Fitting an antibody Fv to an MmcQ/YjbR family protein

A helix leucine, gripped by two aromatic rings of the starting antibody and surrounded by acidic residues, is the landmark of this site. The target is an MmcQ/YjbR family DNA-binding protein from a Chloroflexota bacterium. All structures and outcomes here are computed, not measured.

Target: MTVEDAARLALALPEVNEGTRFGHRTWFVAGQGFAWERPLSKADVRRLGGEPPPEGPLLAVRVANLEEKEVLMMDPPHGFFDIEHFRGYPAVLVRLQLVDEDLLKMALVEAWHACAPPSLAAVAPPRPLRREG

Starting Fv: VH: DVQLQESGPSLVKPSQTLSLTCSVTGDSIKNSVNSWIRKFPGNRLEYMGYVRDDGRTNYNPSLKSRISITRDTSKNQYYLDLNSVTTEDTATYYCANRPPRYWGQGTLVTVSA VL: DIVLTQSPATLSVTPGNSVSLSCRASQSVTFALHWYQQKSHESPRLLIKYISLRSSGIPSRFSGSGSGTDFTLSINSVETEDFGMYFCQQFRGFVFTFGGGTKLEIK

Predicted complex (target, then binder):
């Protein structure tokens, strides 16, 4: 996946616009950044404890809350990881070179829901409607 | 190579406390989230709760008033206490870690007078 | 709480045929939806994690799909070793929720 692929997936969600925050491309819903480019700082790399820094573009995505982040990080999907800077903050990083496209799409939908106001969420996201059985 | 093993009584009387131990080898329990899950007769699974790597716990709301999950990191063990059991608590009890990738073999606990 | 409803409760199949097992959530769930297999007298085994990713060592005849509230485990060309119970599982909040299970049995 590329940053342009991530942008396409994010912009397909309702009421999303692209801007910048702290010099990085950021996707907003109702003024809330739910996904953004997040290269590692030198401090972030140092905190990896000697492991080589990840190659390629990194995307930060919101998670609904710290409990859901905790469960996600217990056995994260390929390409998903956390950094010390995000301690106590409901967001994770995604290595775009490694992530499965369907999984990135699902993560962006979830990030959008984490940030969208309830009134917008009620009318909005591309989830299959359950048919009456 | 992580292995988990449940131990404890196979028979508990109603109103007593069910107490189980999970012994873990191959990794420290401080490195993962450690949980208890039970399977009722009729094959229904219920996630009971977990203890985090930092020692904090989260419990299934249906059990919140009766359950306690604790650990002893020096023994690499964690524990289930379920208070005030009834015959409806008869189940096979599993310990598991990393949600839930590694499972113990399970231990059948019968609650009967 | 989110309820996961699995259907059918029992699915009879001749080995060699393909089947699909349904898991439906009472409201939308995260992508942390997993599938487990449990054979008689064994512990559950993780088959599929995050809707569609096979766990290590799981044969390619198993696949998962779905989104929102509707999820499917597919078994292409069922083998005799595949008979047993299948459970879907999700988390939201602090609690993992399991479906009621589908028993896959020989026809």
């Amino acid at each position: 996946m590329t940053v342009e692929d991530a942008a396409r997936l994010a912009l397909a969600l309702p009421e999303v616009n692209e801007g910048t925050r702290f010099g990085h491309r950021t996707w907003f819903v109702a003024g809330q950044g739910f996904a953004w480019e997040r290269p590692l700082s030198k401090a972030d790399v140092r905190r990896l404890g000697g492991e080589p820094p990840p190659e390629g573009p990194l995307l930060a995505v919101r998670v609904a809350n710290l409990e859901e982040k905790e469960v996600l990080m217990m056995d994260p999907p390929h390409g998903f990881f956390d950094i010390e800077h995000f301690r106590g903050y409901p967001a994770v990083l995604v290595r775009l070179q490694l992530v499965d496209e369907d999984l990135l799409k699902m993560a962006l939908v979830e990030a959008w829901h984490a940030c969208a106001p309830p009134s917008l969420a009620a009318v909005a996201p591309p989830r299959p409607l359950r048919r009456e059985g | 190579d992580v292995q988990l093993q449940e131990s404890g009584p196979s028979l508990v009387k109603p109103s007593q406390t069910l107490s189980l131990t999970c012994s873990v080898t191959g990794d420290s329990i401080k490195n993962s989230v450690n949980s208890w899950i039970r399977k009722f007769p009729g094959n229904r699974l219920e996630y009971m709760g977990y203890v985090r790597d930092d020692g904090r716990t989260n419990y299934n709301p249906s059990l919140k008033s009766r359950i306690s999950i604790t650990r002893d990191t020096s023994k690499n063990q964690y524990y289930l206490d379920l208070n005030s059991v009834t015959t409806e608590d008869t189940a096979t009890y599993y310990c598991a870690n990393r949600p839930p990738r590694y499972w113990g073999q399970g231990t059948l606990v019968t609650v009967s007078a | 709480d989110i309820v996961l409803t699995q259907s059918p409760a029992t699915l009879s199949v001749t080995p060699g045929n393909s089947v699909s097992l349904s898991c439906r959530a009472s409201q939308s769930v995260t992508f942390a939806l997993h599938w487990y297999q449990q054979k008689s007298h064994e512990s559950p085994r993780l088959l599929i994690k995050y809707i569609s990713l096979r766990s290590s060592g799981i044969p390619s005849r198993f696949s998962g799909s779905g989104s929102g509230t509707d999820f499917t485990l597919s078994i292409n060309s069922v083998e005799t070793e595949d008979f047993g119970m299948y459970f879907c599982q999700q988390f939201r909040g602090f609690v993992f929720t399991f479906g009621g299970g589908t028993k896959l049995e020989i026809k």

Numbering runs sequentially along each chain. The leucine is target Leu72, and the rings are light-chain Phe31 and Tyr50. Nearby, heavy-chain Arg52 and Arg101 form salt bridges with target Glu70 and Asp75. Each variant is made from the working design, meaning the best so far, and compared with it.

For binding to the target, light-chain Phe94Leu in CDR-L3 is predicted to be beneficial. The phenylalanine lies against target Glu67 alone, while the leucine touches both Glu67 and Glu70. A branched side chain may fit better between these neighbours on the helix than a flat ring does. The edit is kept.

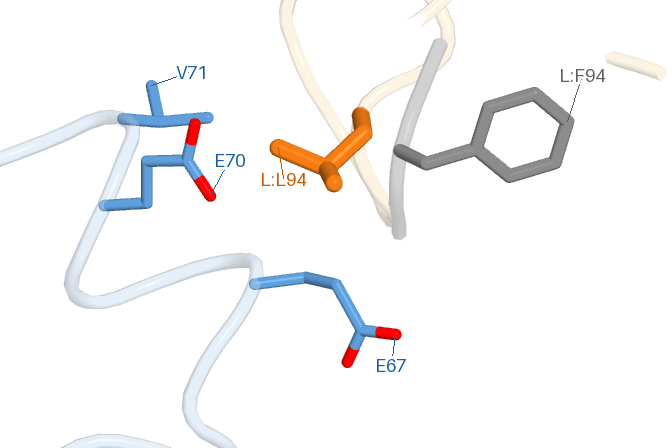
Light-chain Phe94Leu beside target Glu67, Glu70 and Val71, with the old side chain gray, the new one orange and target residues blue. Here and below, any dashes link polar atoms that lie close in one sampled model; the text follows the consensus of the predictions, so the two can differ.

If the binder takes on light-chain Tyr50Phe in CDR-L2, its engagement with the target will likely be enhanced. The tyrosine hydrogen-bonds to the backbone of target Leu72 and Asp75 and packs against Leu72, Pro77 and Leu103. Phenylalanine keeps only the Leu72 and Pro77 contacts, and light-chain Ile51 leaves target Met106. However, the pose shifts, and light-chain Lys49 gains a hydrogen bond to the target's Pro76 backbone. Perhaps the hydroxyl holds the ring in a less favourable position. This edit is carried forward too.

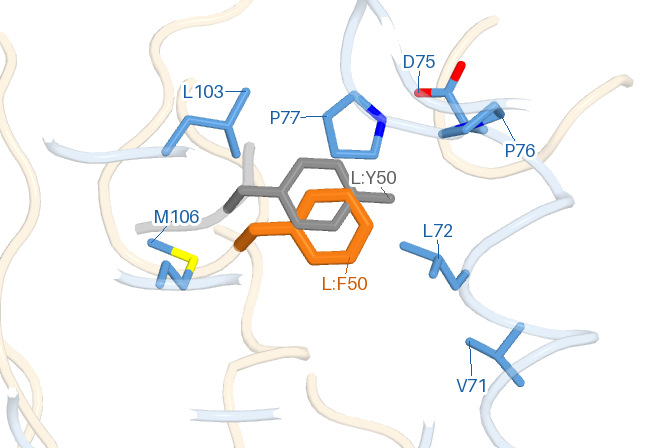
Light-chain Tyr50Phe among target Leu72, Asp75, Pro76, Pro77 and Leu103.

Introducing light-chain Thr30His into CDR-L1 sharply lowers predicted affinity. The threonine only grazes target Glu68 and Glu110. The histidine reaches target Val71 in a shifted pose, where heavy-chain Tyr50 loses its hold on target Glu70 and Met74. The bulkier ring seems to gain one contact at the cost of the fit elsewhere.

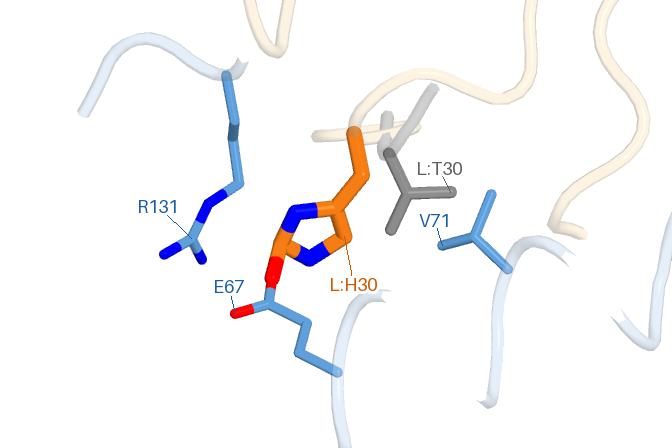
Light-chain Thr30His near target Glu67 and Val71, with the old binder laid onto the new pose.

Light-chain Phe31Asn, next door, seems to diminish affinity greatly in the model. Phenylalanine rests on target Leu72 and Glu110. With asparagine, no reliable pose emerges, so there are no new contacts to read. A short polar amide is presumably a poor cover for a leucine.

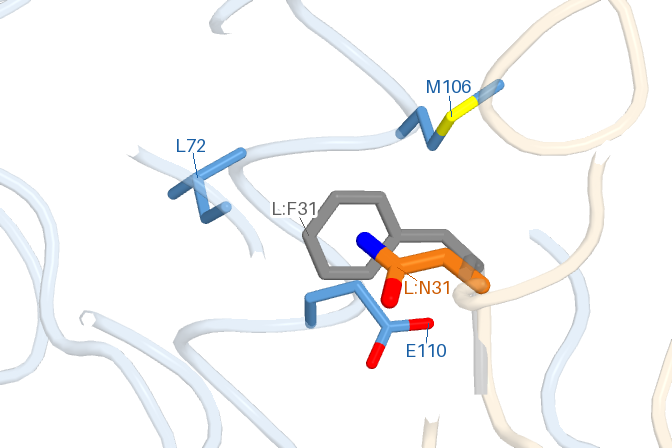
Light-chain Phe31Asn near target Leu72, Met106 and Glu110, with the variant laid onto the earlier design's pose.

Between the working design and the heavy-chain Tyr50Asn variant, the stronger predicted binder is the working design, by far. This CDR-H2 tyrosine hydrogen-bonds to target Glu70 and packs against both Glu70 and Met74. Asparagine makes no lasting contact, and light-chain Lys49 and Leu94 each lose one. An amide can hydrogen-bond, but it probably lacks the reach and surface needed here.

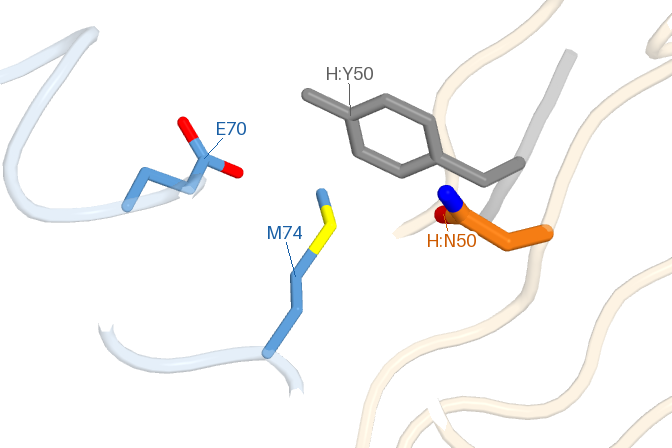
Heavy-chain Tyr50Asn with target Glu70 and Met74.

Heavy-chain Arg52Pro, also in CDR-H2, is computed to be severely detrimental to binding. Arginine lies along target Glu70 and pairs with its charge, whereas proline hardly reaches it. Light-chain Phe91 picks up target Glu67, apparently too little to replace the salt bridge. Proline may also distort the loop.

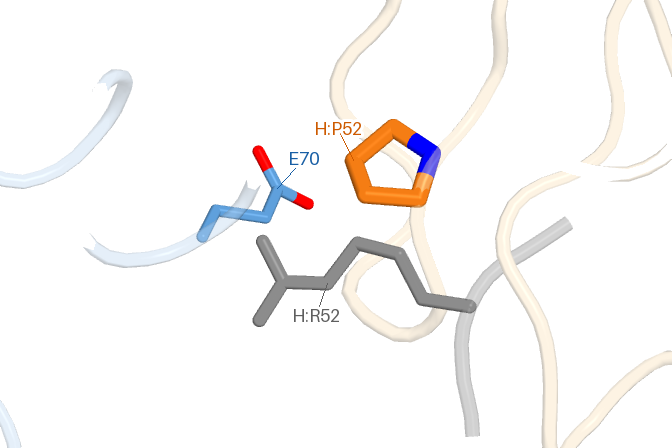
Heavy-chain Arg52Pro facing target Glu70.

With light-chain Phe50Trp, engagement will likely be impaired. Tryptophan keeps the ring's contacts with target Leu72 and Pro77 and adds Leu103, and a few contacts appear elsewhere. Yet light-chain Lys49 loses its hydrogen bonds to the backbone of target Asp75 and Pro76. The larger ring may crowd that loop, offsetting the extra packing.

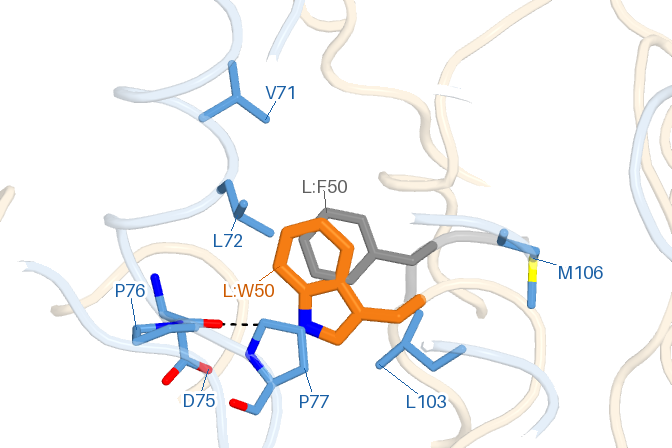
Light-chain Phe50Trp among target Leu72, Asp75, Pro76, Pro77 and Leu103.

Putting heavy-chain Arg101Asn into CDR-H3 lowers the expected affinity. Arginine packs against target Asp75 and forms a salt bridge with it. Asparagine manages a hydrogen bond instead, and light-chain Lys49 lets go of the Asp75 backbone. A neutral partner appears to be only a partial substitute for a positive one.

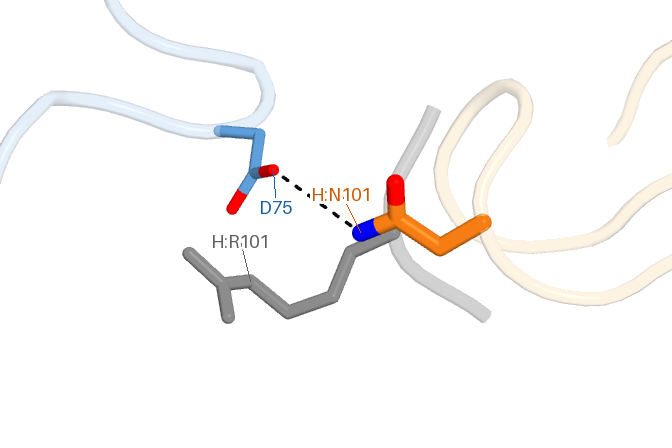
Heavy-chain Arg101Asn facing target Asp75.

Light-chain Phe31Leu seems to leave modelled affinity about intact. Leucine keeps the phenylalanine's contact with target Glu110 and trades Leu72 for Met106. Light-chain Ala32 gains target Val71, while heavy-chain Arg52 loses its packing on Glu70. A sizeable hydrophobic side chain apparently serves here even without a ring. With no clear gain, Phe31 stays.

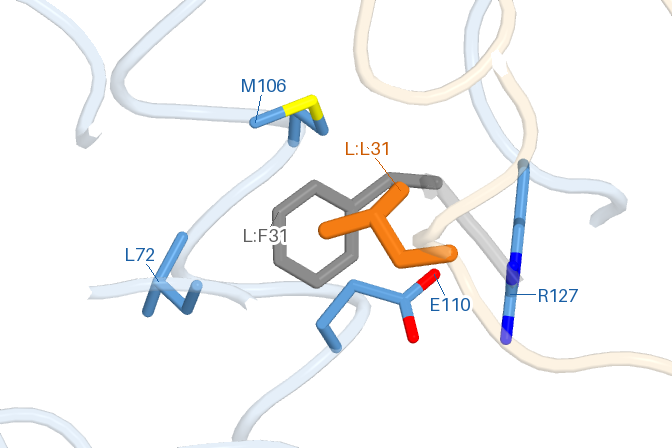
Light-chain Phe31Leu near target Leu72, Met106 and Glu110.

Of the working design and the light-chain Phe50Val variant, the predictions strongly prefer the working design. Valine still touches target Pro77 but no longer Leu72, and both light-chain Lys49 and heavy-chain Arg101 lose a contact with target Asp75. Being hydrophobic is seemingly not enough, since the side chain also has to span the gap from loop to helix.

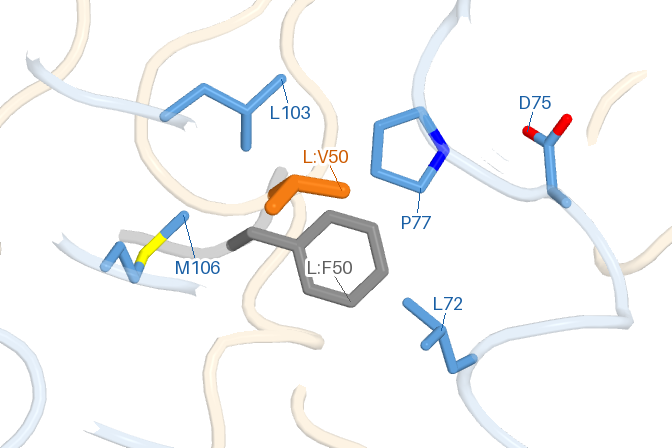
Light-chain Phe50Val near target Leu72, Asp75 and Pro77.

For binding, light-chain Phe31Tyr is predicted to be detrimental. Tyrosine retains target Leu72 and Glu110 and adds Met106 and Ala107. Meanwhile, light-chain Lys49 loses both backbone hydrogen bonds to the target loop, and light-chain Leu53 moves from target Pro77 to Asp100. Making room for the hydroxyl may loosen the grip on that loop, despite the added contacts.

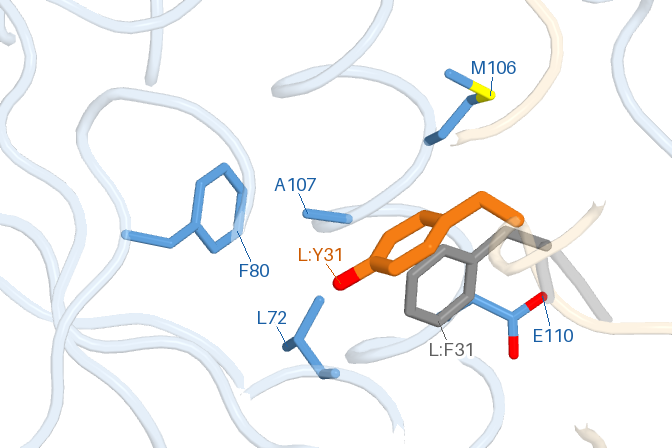
Light-chain Phe31Tyr among target Leu72, Met106, Ala107 and Glu110.

If the binder takes on light-chain Phe31Thr, its engagement will likely be badly impaired. The pose shifts, and threonine meets target Arg127 instead of Leu72 and Glu110. Light-chain Lys49 and Leu53 lose contacts with target Pro76 and Pro77, respectively. Together with asparagine and leucine, this suggests that position 31 needs nonpolar bulk to anchor the pose.

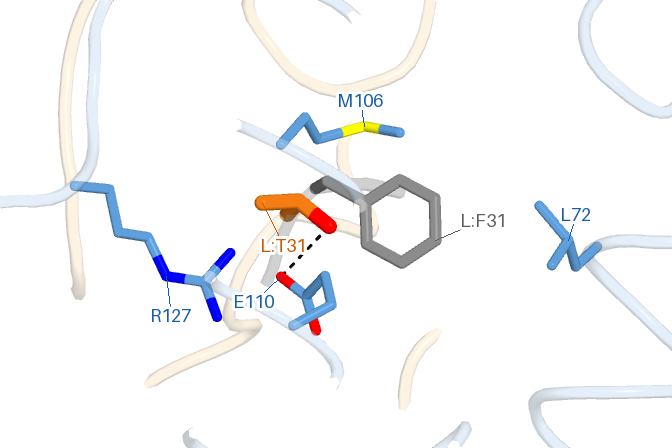
Light-chain Phe31Thr near target Leu72, Met106, Glu110 and Arg127.

Introducing light-chain Ser52Lys into CDR-L2 raises predicted affinity. Serine has no consistent partner. Lysine forms salt bridges with target Asp100 and Asp102 and lies against Asp102 and Leu103. Light-chain Phe31, Phe50 and Leu53 each gain a contact too, although heavy-chain Arg101 loses its packing on target Asp75. A long, positive side chain probably suits this spot because it reaches two previously unpaired carboxylates. This variant becomes the working design.

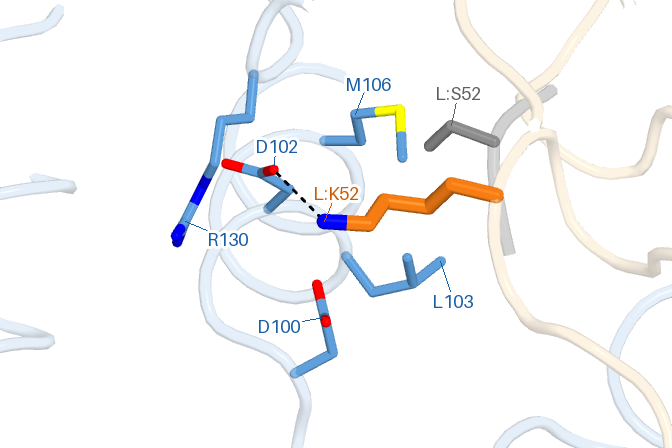
Light-chain Ser52Lys with target Asp100, Asp102 and Leu103.

Light-chain Phe50Tyr, which restores the starting residue, seems to diminish modelled affinity. Phenylalanine now packs against target Leu72, Pro76, Pro77 and Leu103. Tyrosine regains its hydrogen bonds to the Leu72 and Asp75 backbone but drops Pro76, as does light-chain Lys49. Light-chain Leu53 and Leu94 also lose contacts, though light-chain Arg92 gains a salt bridge with target Glu68. Again, the hydroxyl appears to cost more than its bonds return.

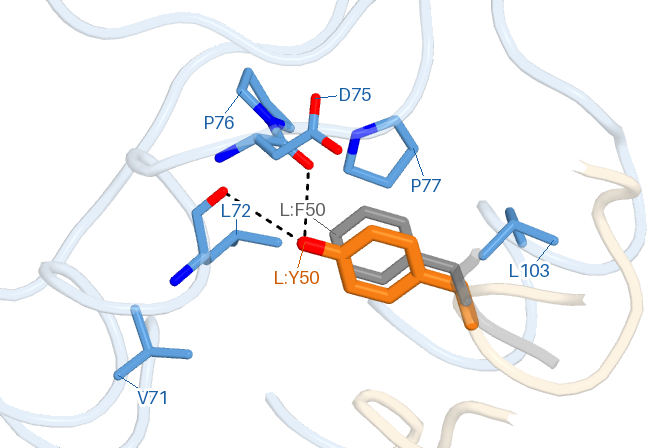
Light-chain Phe50Tyr among target Leu72, Asp75, Pro76, Pro77 and Leu103.

Comparing the working design with the light-chain Phe96Val variant, the better predicted binder is the working design. This CDR-L3 ring rests on target Met74, while valine finds no stable contact. Nothing else changes notably, so the likely cause is simply lost hydrophobic packing.

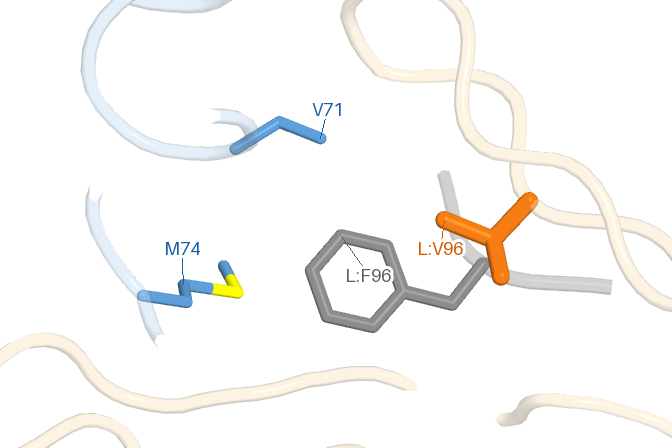
Light-chain Phe96Val near target Val71 and Met74.

Light-chain Thr30Asn is expected to be detrimental to binding. Threonine just brushes target Glu68, whereas asparagine packs against Glu110. Light-chain Arg92 gains salt bridges to both glutamates, but light-chain Phe31 loses Glu110, Lys52 loses its packing on target Asp102, and Gly93 loses its backbone hydrogen bond to Glu68. These mixed changes do not clearly explain the result, and Thr30 stays.

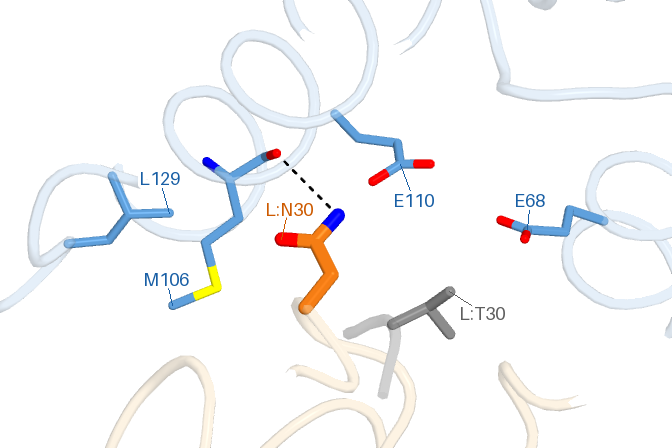
Light-chain Thr30Asn near target Glu68 and Glu110.

The best design overall carries light-chain Phe94Leu, Tyr50Phe and Ser52Lys. It is predicted to bind far better than the starting Fv, and its interface is modelled with confidence.

Final Fv: VH: DVQLQESGPSLVKPSQTLSLTCSVTGDSIKNSVNSWIRKFPGNRLEYMGYVRDDGRTNYNPSLKSRISITRDTSKNQYYLDLNSVTTEDTATYYCANRPPRYWGQGTLVTVSA VL: DIVLTQSPATLSVTPGNSVSLSCRASQSVTFALHWYQQKSHESPRLLIKFIKLRSSGIPSRFSGSGSGTDFTLSINSVETEDFGMYFCQQFRGLVFTFGGGTKLEIK

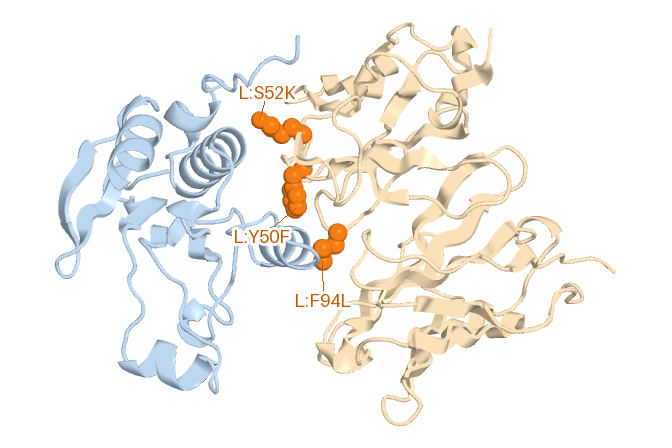
The final complex, with the target pale blue, the binder pale orange and the side chains that differ from the start as orange spheres.

For this target, the predictions favor a well-fitted hydrophobic centre with positive charges around it. Light-chain 50 does best with phenylalanine across target Leu72, Pro76, Pro77 and Leu103, and light-chain 31 with phenylalanine or leucine against the helix bearing target Met106 and Glu110. Target Met74 is best covered by light-chain Phe96 and heavy-chain Tyr50, and leucine suits light-chain 94 beside target Glu67 and Glu70. The acidic rim calls for long basic side chains: heavy-chain Arg52 for target Glu70, heavy-chain Arg101 and light-chain Lys49 for Asp75, and light-chain Lys52 for Asp100 and Asp102.

The predictions argue against shrinking the aromatic anchors to small residues, removing those heavy-chain arginines, or replacing light-chain Thr30 with histidine or asparagine. They also disfavor tyrosine at light-chain 31 or 50 and tryptophan at 50, where extra contacts come at the expense of light-chain Lys49's hold on the target loop.